# Side-chain substitutions in a minibinder against a cell division protein

The target is a cell division protein. Its binding site spans several β-strands, the adjoining loops and a short helical segment, and mixes nonpolar surface with charged side chains.

Target sequence: MSVVEQYARAHIVTDTDVLIQEDRDAIPVVLRYDPDLDPRAVRFGLPGAHEWTCDRSLLEQGLRAPTGSGEVRVWPCGRVQAVVEFHSAQGVSVVQFESKALLRFLRRTYIAAAEPVRR

Starting 64-residue minibinder: SAELYEIIYQLVRDYVGGITDEEMARVRAMSTDELIAYLEEMAKKFPGNRITLLFMAKVLRQEQ

Predicted structure:
């Protein structure tokens, strides 16, 4: 089975960003789908070896309307952007992505999941 | 955009802890400026959700 790995440019929202600054340098986030480990899960790899996992269905639903489970919430932020919130004991990390990057990743995961099982 | 306002209302229900159906109805009746001020006030009352509430206010300002 095929592992899907995709880099996406994203912005981590900070207190400073919400007050005045609109366009900070984007950071790379790695989107991963490994159907051999868990065919229902997707993973977000943030810089500094921080990783978060959610159901693929949660990400999919969250691109249409606010959807959350456990430590992850996803919501559309206008027509072209989406927010993923990563919840922890230290607070919430709010990360903004282009919706088309997340949709492309999801499409790739369904293609990989549809590959024939060998017998 | 009406779609954005529905997103904001759903998030308010989740992030303003203990919000009643009556308070939610008042939120839905707010003008954009009133809603921005409400979100900024709620960010003070719910510091664990501060970034998300302030970000929603920023998004509404950019919509104007």
């Amino acid at each position: 089975m095929s592992v899907v790995e995709q880099y996406a440019r994203a912005h981590i929202v900070t207190d400073t960003d919400v007050l005045i600054q609109e366009d900070r340098d984007a950071i790379p986030v790695v989107l991963r789908y490994d159907p051999d480990l868990d065919p229902r899960a997707v993973r977000f790899g943030l810089p500094g070896a921080h990783e978060w996992t959610c159901d693929r269905s949660l990400l999919e639903q969250g691109l249409r309307a606010p959807t959350g489970s456990g430590e992850v919430r996803v919501w559309p932020c206008g027509r072209v952007q989406a927010v993923v919130e990563f919840h922890s004991a230290q607070g919430v990390s709010v990360v903004q992505f282009e919706s088309k990057a997340l949709l492309r990743f999801l499409r790739r995961t369904y293609i990989a999941a549809a590959e024939p099982v060998r017998r | 955009s009406a779609e954005l306002y529905e997103i904001i209302y759903q998030l308010v229900r989740d992030y303003v802890g203990g919000i009643t159906d009556e308070e939610m109805a008042r939120v839905r009746a707010m003008s954009t400026d009133e809603l921005i001020a409400y979100l900024e006030e709620m960010a003070k009352k719910f510091p664990g959700n501060r970034i998300t509430l302030l970000f929603m206010a920023k998004v509404l300002r950019q919509e104007q």

The binder meets the site with two helices. Helix 1 lies against target Pro66, Arg73 and Trp75, while helix 4 covers a patch that includes target Val13, Val18, Trp75 and Val94. All structures and binding changes described here are computed predictions, not experimental observations. Each round modifies the incumbent, the best design so far, and is compared with it.

## Round 1: L11Y and I51F

Binder Leu11, on helix 1, rests against target Pro66 and Trp75, and Ile51, on helix 4, against target Asp15 and Val94. With both made aromatic, the modelled interface deteriorates sharply, and the starting design stays. The variant cannot be placed reliably on the target. One or both rings may be too bulky, but their effects cannot be separated.

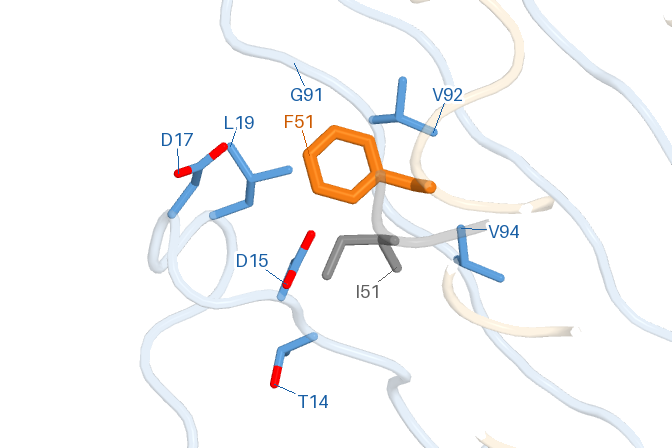
I51F near target Asp15 and Val94, with the old side chain in gray, the new one in orange and target residues in blue. The close-ups each come from a single predicted structure, whose polar contacts are dashed; a bond that most other predictions lack is treated as absent in the text.

## Round 2: L11F and I51H

Phenylalanine now replaces Leu11 beside target Pro66 and Trp75, and histidine replaces Ile51 beside target Asp15 and Val94. The predicted loss is large, and neither is kept. Again no dependable binding mode emerges. Since this pair also fares poorly, the tyrosine hydroxyl is unlikely to be the whole explanation for round 1, and ring shape may matter.

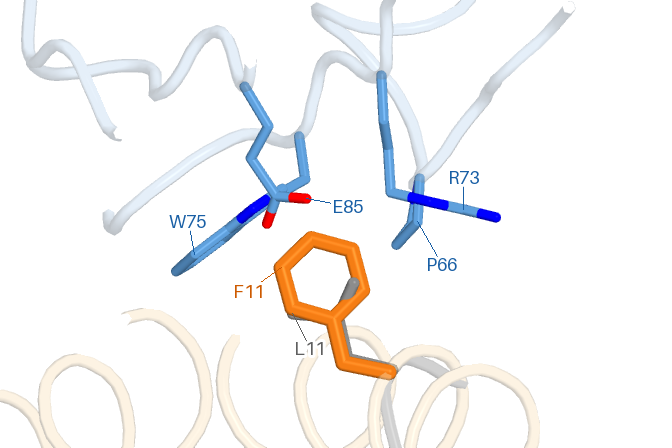
L11F laid onto the earlier design's pose, among target Pro66, Arg73, Trp75 and Glu85.

## Round 3: I7Y and V59W

Ile7, on helix 1, touches target Pro66, Trp75 and Pro76, while Val59, on helix 4, touches target Cys77. Enlarging both brings a large predicted loss, so the pair is dropped. The binder's position becomes uncertain, possibly because a large ring at either site holds its helix away from the target.

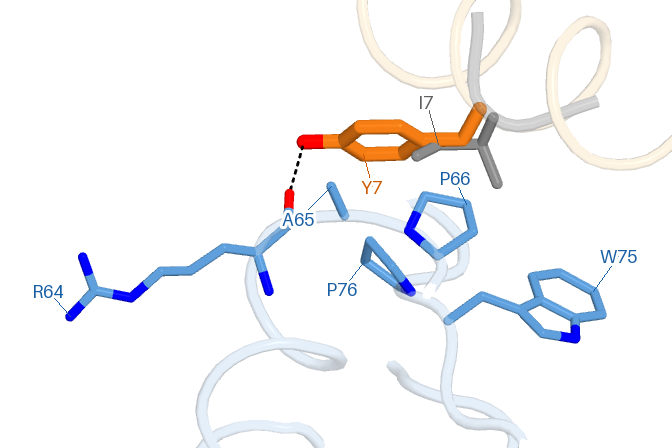
I7Y beside target Pro66, Trp75 and Pro76.

## Round 4: D14G and L54P

Asp14, on helix 1, forms a salt bridge with target Arg73, and Leu54, on helix 4, leans on target Val18. The modelled interface deteriorates, and the incumbent stands. No reliable arrangement is available to inspect, but either substitution could contribute. Glycine removes the charge and tends to loosen a helix, while proline lacks the backbone amide hydrogen needed for helical hydrogen bonding.

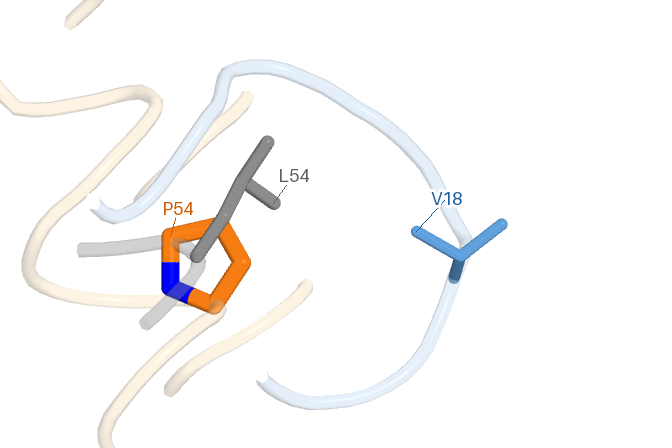
L54P next to target Val18.

## Round 5: I51V and L54F

Ile51, against target Asp15 and Val94, is shortened by one carbon, and Leu54, against target Val18, becomes aromatic. The modelled interface is about as good as before, and the starting design is retained.

Val51 meets target Val13 and Val94, while Phe54 and binder Arg50 both rest on target Asp15. Binder Phe55 loses target Val18, however, and Lys58 loses its hydrogen bond to the backbone of target Asp17. The new and lost contacts may roughly cancel.

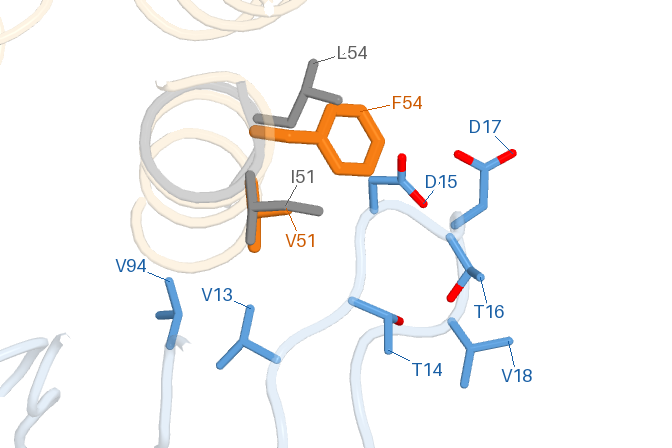
I51V and L54F with target Val13, Asp15, Val18 and Val94.

## Round 6: I7T and I51L

A smaller, polar threonine replaces Ile7, which touches target Pro66, Trp75 and Pro76. Leucine replaces its isomer Ile51, which touches target Asp15 and Val94. The result is a large predicted gain, and this variant becomes the incumbent.

Thr7 keeps Pro66 and Trp75, while Leu51 keeps Val94 and exchanges Asp15 for target Val18. Binder Leu4 reaches target Cys77, and Phe55 shifts from Cys77 to Val94. Binder Lys58 trades its backbone hydrogen bond for a salt bridge with target Asp23. Leucine branches farther from the backbone than isoleucine and may fit the valine patch better, although neither substitution can be credited alone.

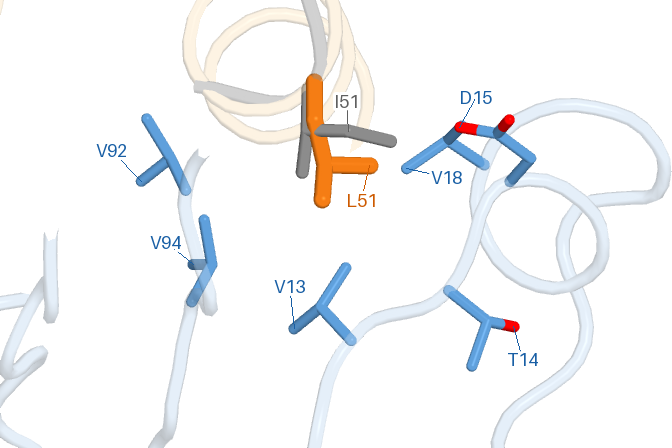
I51L among target Val13, Asp15, Val18 and Val94.

## Round 7: Y15E and T52Y

Tyr15, on helix 1, lies against target Arg73 and Glu85 and hydrogen-bonds to both. Thr52, on helix 4, also contacts Glu85. Substituting the two makes the modelled interface deteriorate steeply, and the incumbent is unchanged. The variant has no well-defined placement. Glu15 may be repelled by Glu85, or Tyr52 may overfill a space suited to threonine.

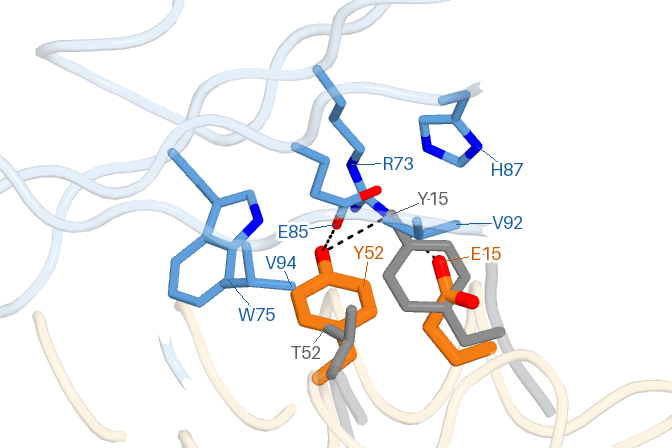
T52Y and Y15E near target Arg73, Trp75, Glu85 and His87.

## Round 8: L11W

Tryptophan replaces Leu11, which sits against target Pro66 and Trp75. This single substitution causes a large predicted loss and is discarded. No trustworthy complex results, suggesting that the indole does not fit where leucine does. That reading agrees with the two earlier variants carrying a ring here.

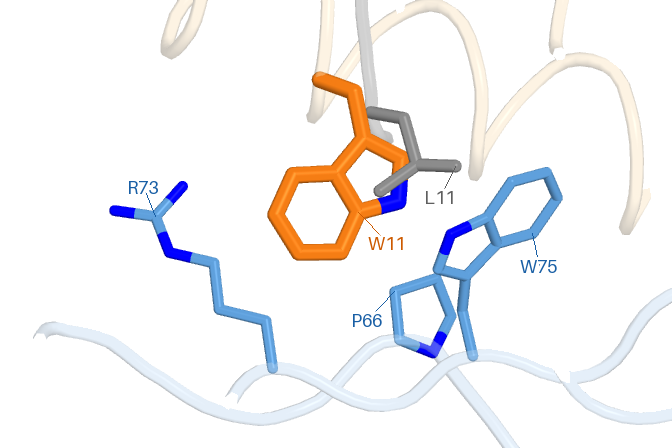
L11W beside target Pro66, Arg73 and Trp75.

## Round 9: Y15I

Isoleucine replaces Tyr15, removing the ring and hydroxyl that engage target Arg73 and Glu85. The modelled interface improves greatly, and Y15I joins I7T and I51L in the incumbent.

Ile15 rests against Arg73 alone. That arginine also gains a contact with binder Leu11 and a hydrogen bond from binder Asn49, although Leu4 loses target Cys77. The smaller side chain may let Arg73 settle more closely among its binder neighbours, which would explain why giving up two hydrogen bonds can be favorable.

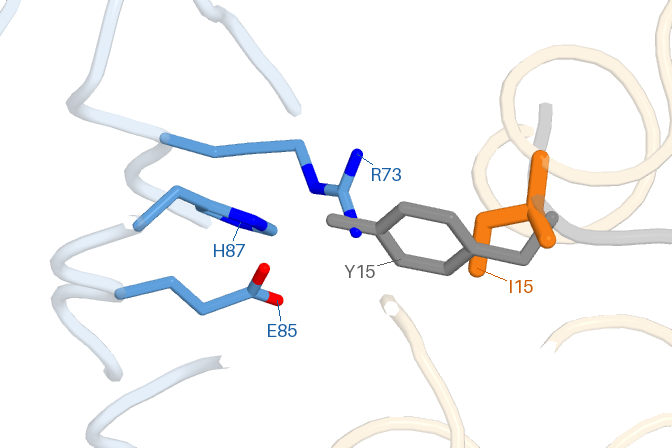
Y15I with target Arg73, Glu85 and His87.

## Round 10: L51F and M56E

Both positions lie on helix 4, where Leu51 now contacts target Val13, Val18 and Val94, and Met56 contacts target Trp75. A large predicted loss follows, and neither substitution is carried forward. The binder finds no convincing position. Phenylalanine may crowd the valines, and glutamate would probably pay a penalty for shedding water beside the tryptophan ring.

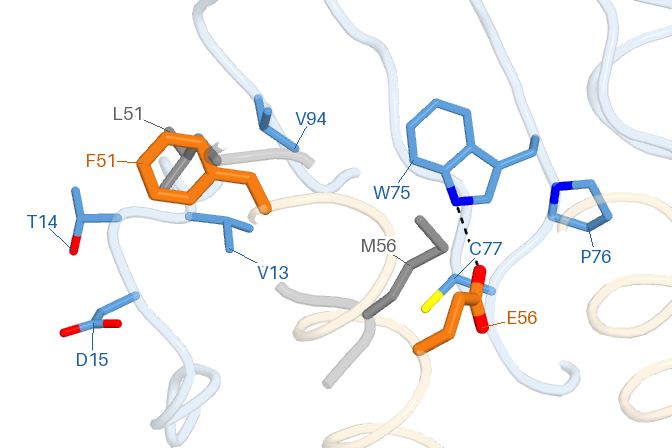
L51F and M56E near target Val13, Trp75, Cys77 and Val94.

## Round 11: T7M and L11W

Thr7 and Leu11 share target Pro66 and Trp75, and Leu11 also touches target Arg73. With both enlarged, the modelled interface deteriorates severely, leaving the incumbent in place. The new contacts cannot be assigned with confidence. Given round 8, tryptophan could account for the loss, so the effect of methionine remains unknown.

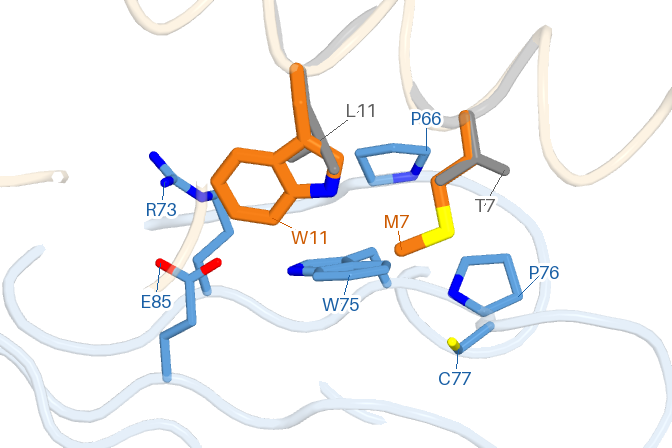
L11W and T7M laid onto the earlier design's pose, with target Pro66, Arg73, Trp75 and Pro76.

## Round 12: L11W

Leu11, in contact with target Pro66, Arg73 and Trp75, is again the only residue substituted, this time in a binder carrying Ile15. The predicted loss is large, and leucine stays. The binding mode is once more unresolved. A smaller neighbour one helical turn away apparently does not make room for tryptophan.

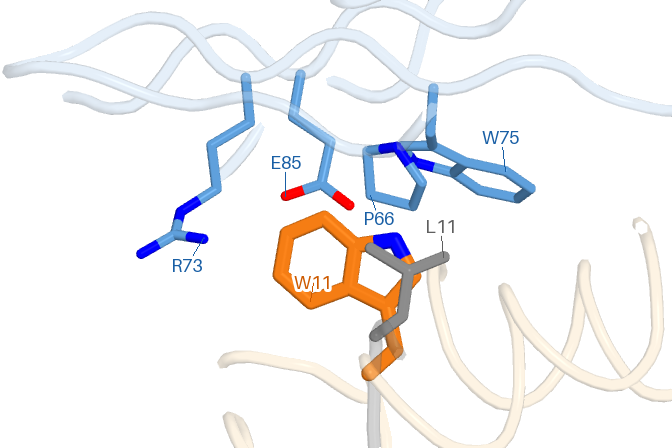
L11W among target Pro66, Arg73, Trp75 and Glu85.

## Round 13: N49Y

Asn49, in the loop before helix 4, hydrogen-bonds to target Arg73. With tyrosine there, the modelled interface deteriorates sharply, so asparagine is kept. Tyr49 only grazes the arginine. The short amide probably places its hydrogen-bond acceptor where the much longer tyrosine cannot.

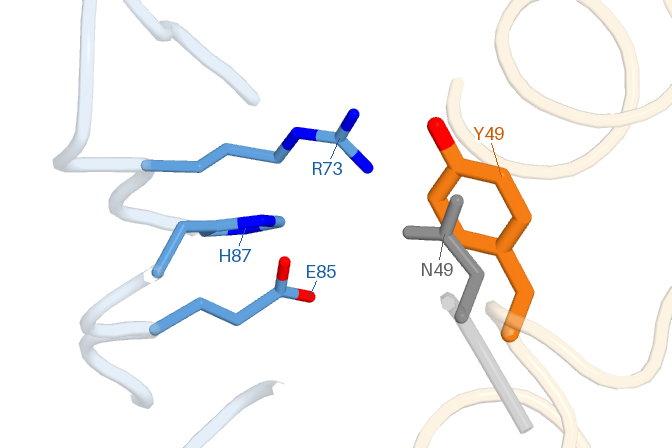
N49Y near target Arg73, Glu85 and His87.

## Round 14: G48S

Gly48, in the same loop, makes only marginal contact with target His87 and Val92. Serine produces a predicted loss and is not adopted. Ser48 just brushes Val92, and binder Phe55 loses target Val94. The local contacts explain little, but glycine may permit a loop conformation that helps position helix 4.

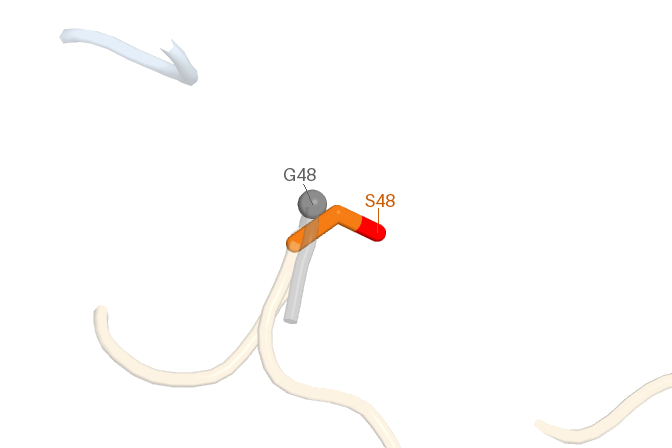
G48S, with no target residue close enough to be drawn.

## Round 15: I8F and G17K

Neither Ile8, on helix 1, nor Gly17, in the following loop, has a persistent contact with the target. Together the substitutions yield a predicted gain, and both enter the incumbent.

Phe8 reaches target Trp75 and binder Leu4 regains target Cys77, while Lys17 makes no lasting contact. Added aromatic packing is a plausible explanation, but an indirect contribution from lysine cannot be excluded.

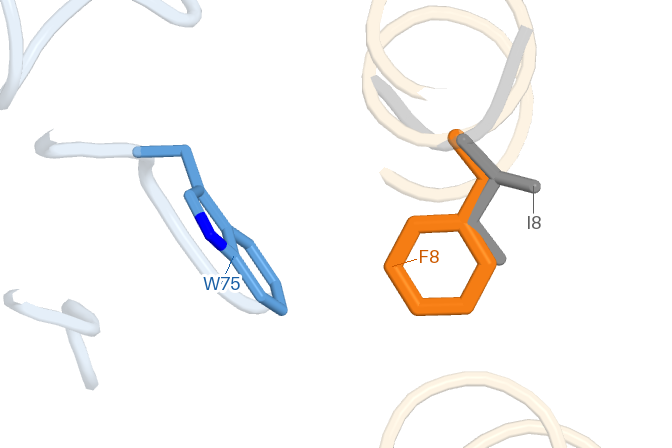
I8F beside target Trp75.

## Round 16: E3Y

In the incumbent, Glu3, near the start of helix 1, forms a salt bridge with target Arg79. Tyrosine brings no clear predicted gain or loss, so glutamate remains. Tyr3 lies against target Pro76 and Gly78 and hydrogen-bonds to the backbone of target Arg64. These contacts seem to offset the missing salt bridge without surpassing it.

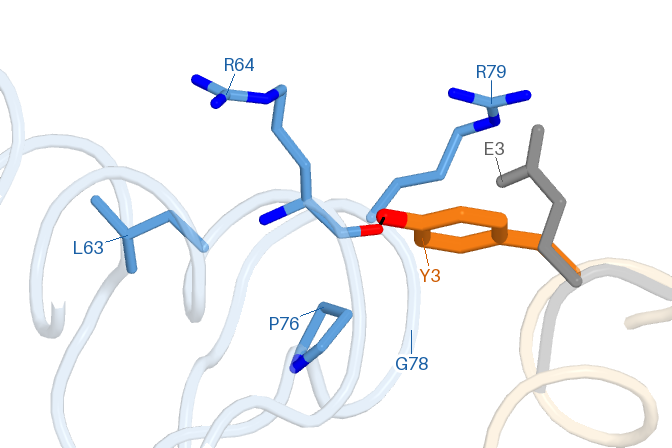
E3Y with target Arg64, Pro76, Gly78 and Arg79.

## The best design and what the target favors

The best design in the series is the round 15 variant, carrying I7T, I8F, Y15I, G17K and I51L. Its interface is modelled with confidence and represents a large predicted gain over the start.

Final sequence: SAELYETFYQLVRDIVKGITDEEMARVRAMSTDELIAYLEEMAKKFPGNRLTLLFMAKVLRQEQ

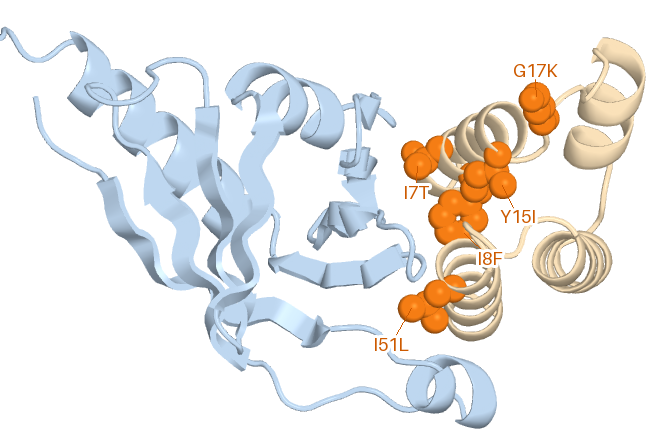
The final complex, with the target in pale blue, the binder in pale orange and side chains that differ from the start as orange spheres.

The predictions favor a binder that covers two nonpolar patches. Target Trp75 is surrounded by binder Thr7, Phe8, Leu11, Phe55 and Met56, with Gln10 on nearby target Pro66, and Leu4 and Val59 on target Cys77. Target Val13, Val18 and Val94 are covered by binder Leu51, Leu54 and Phe55. The favored combination has a small side chain at position 7, a ring at 8 and leucines at 11 and 51, although the gains involving 7, 8 and 51 come from paired substitutions.

Around target Arg73, the predictions prefer a compact nonpolar residue at binder position 15, a short hydrogen-bonding side chain at 49 and glycine at 48. Binder Thr52 hydrogen-bonds to target Glu85, and binder Glu3, Arg50 and Lys58 pair with target Arg79, Asp15 and Asp23, respectively. Of these three charged positions, only 3 is varied, and it accepts tyrosine about equally well.

The substitutions most clearly disfavored are tryptophan at 11, tyrosine at 49 and, less severely, serine at 48. On the weaker evidence of paired changes, the predictions also discourage other rings at 11, rings at 7, 51, 52 or 59, glutamate at 15 or 56, and glycine or proline within the contact helices.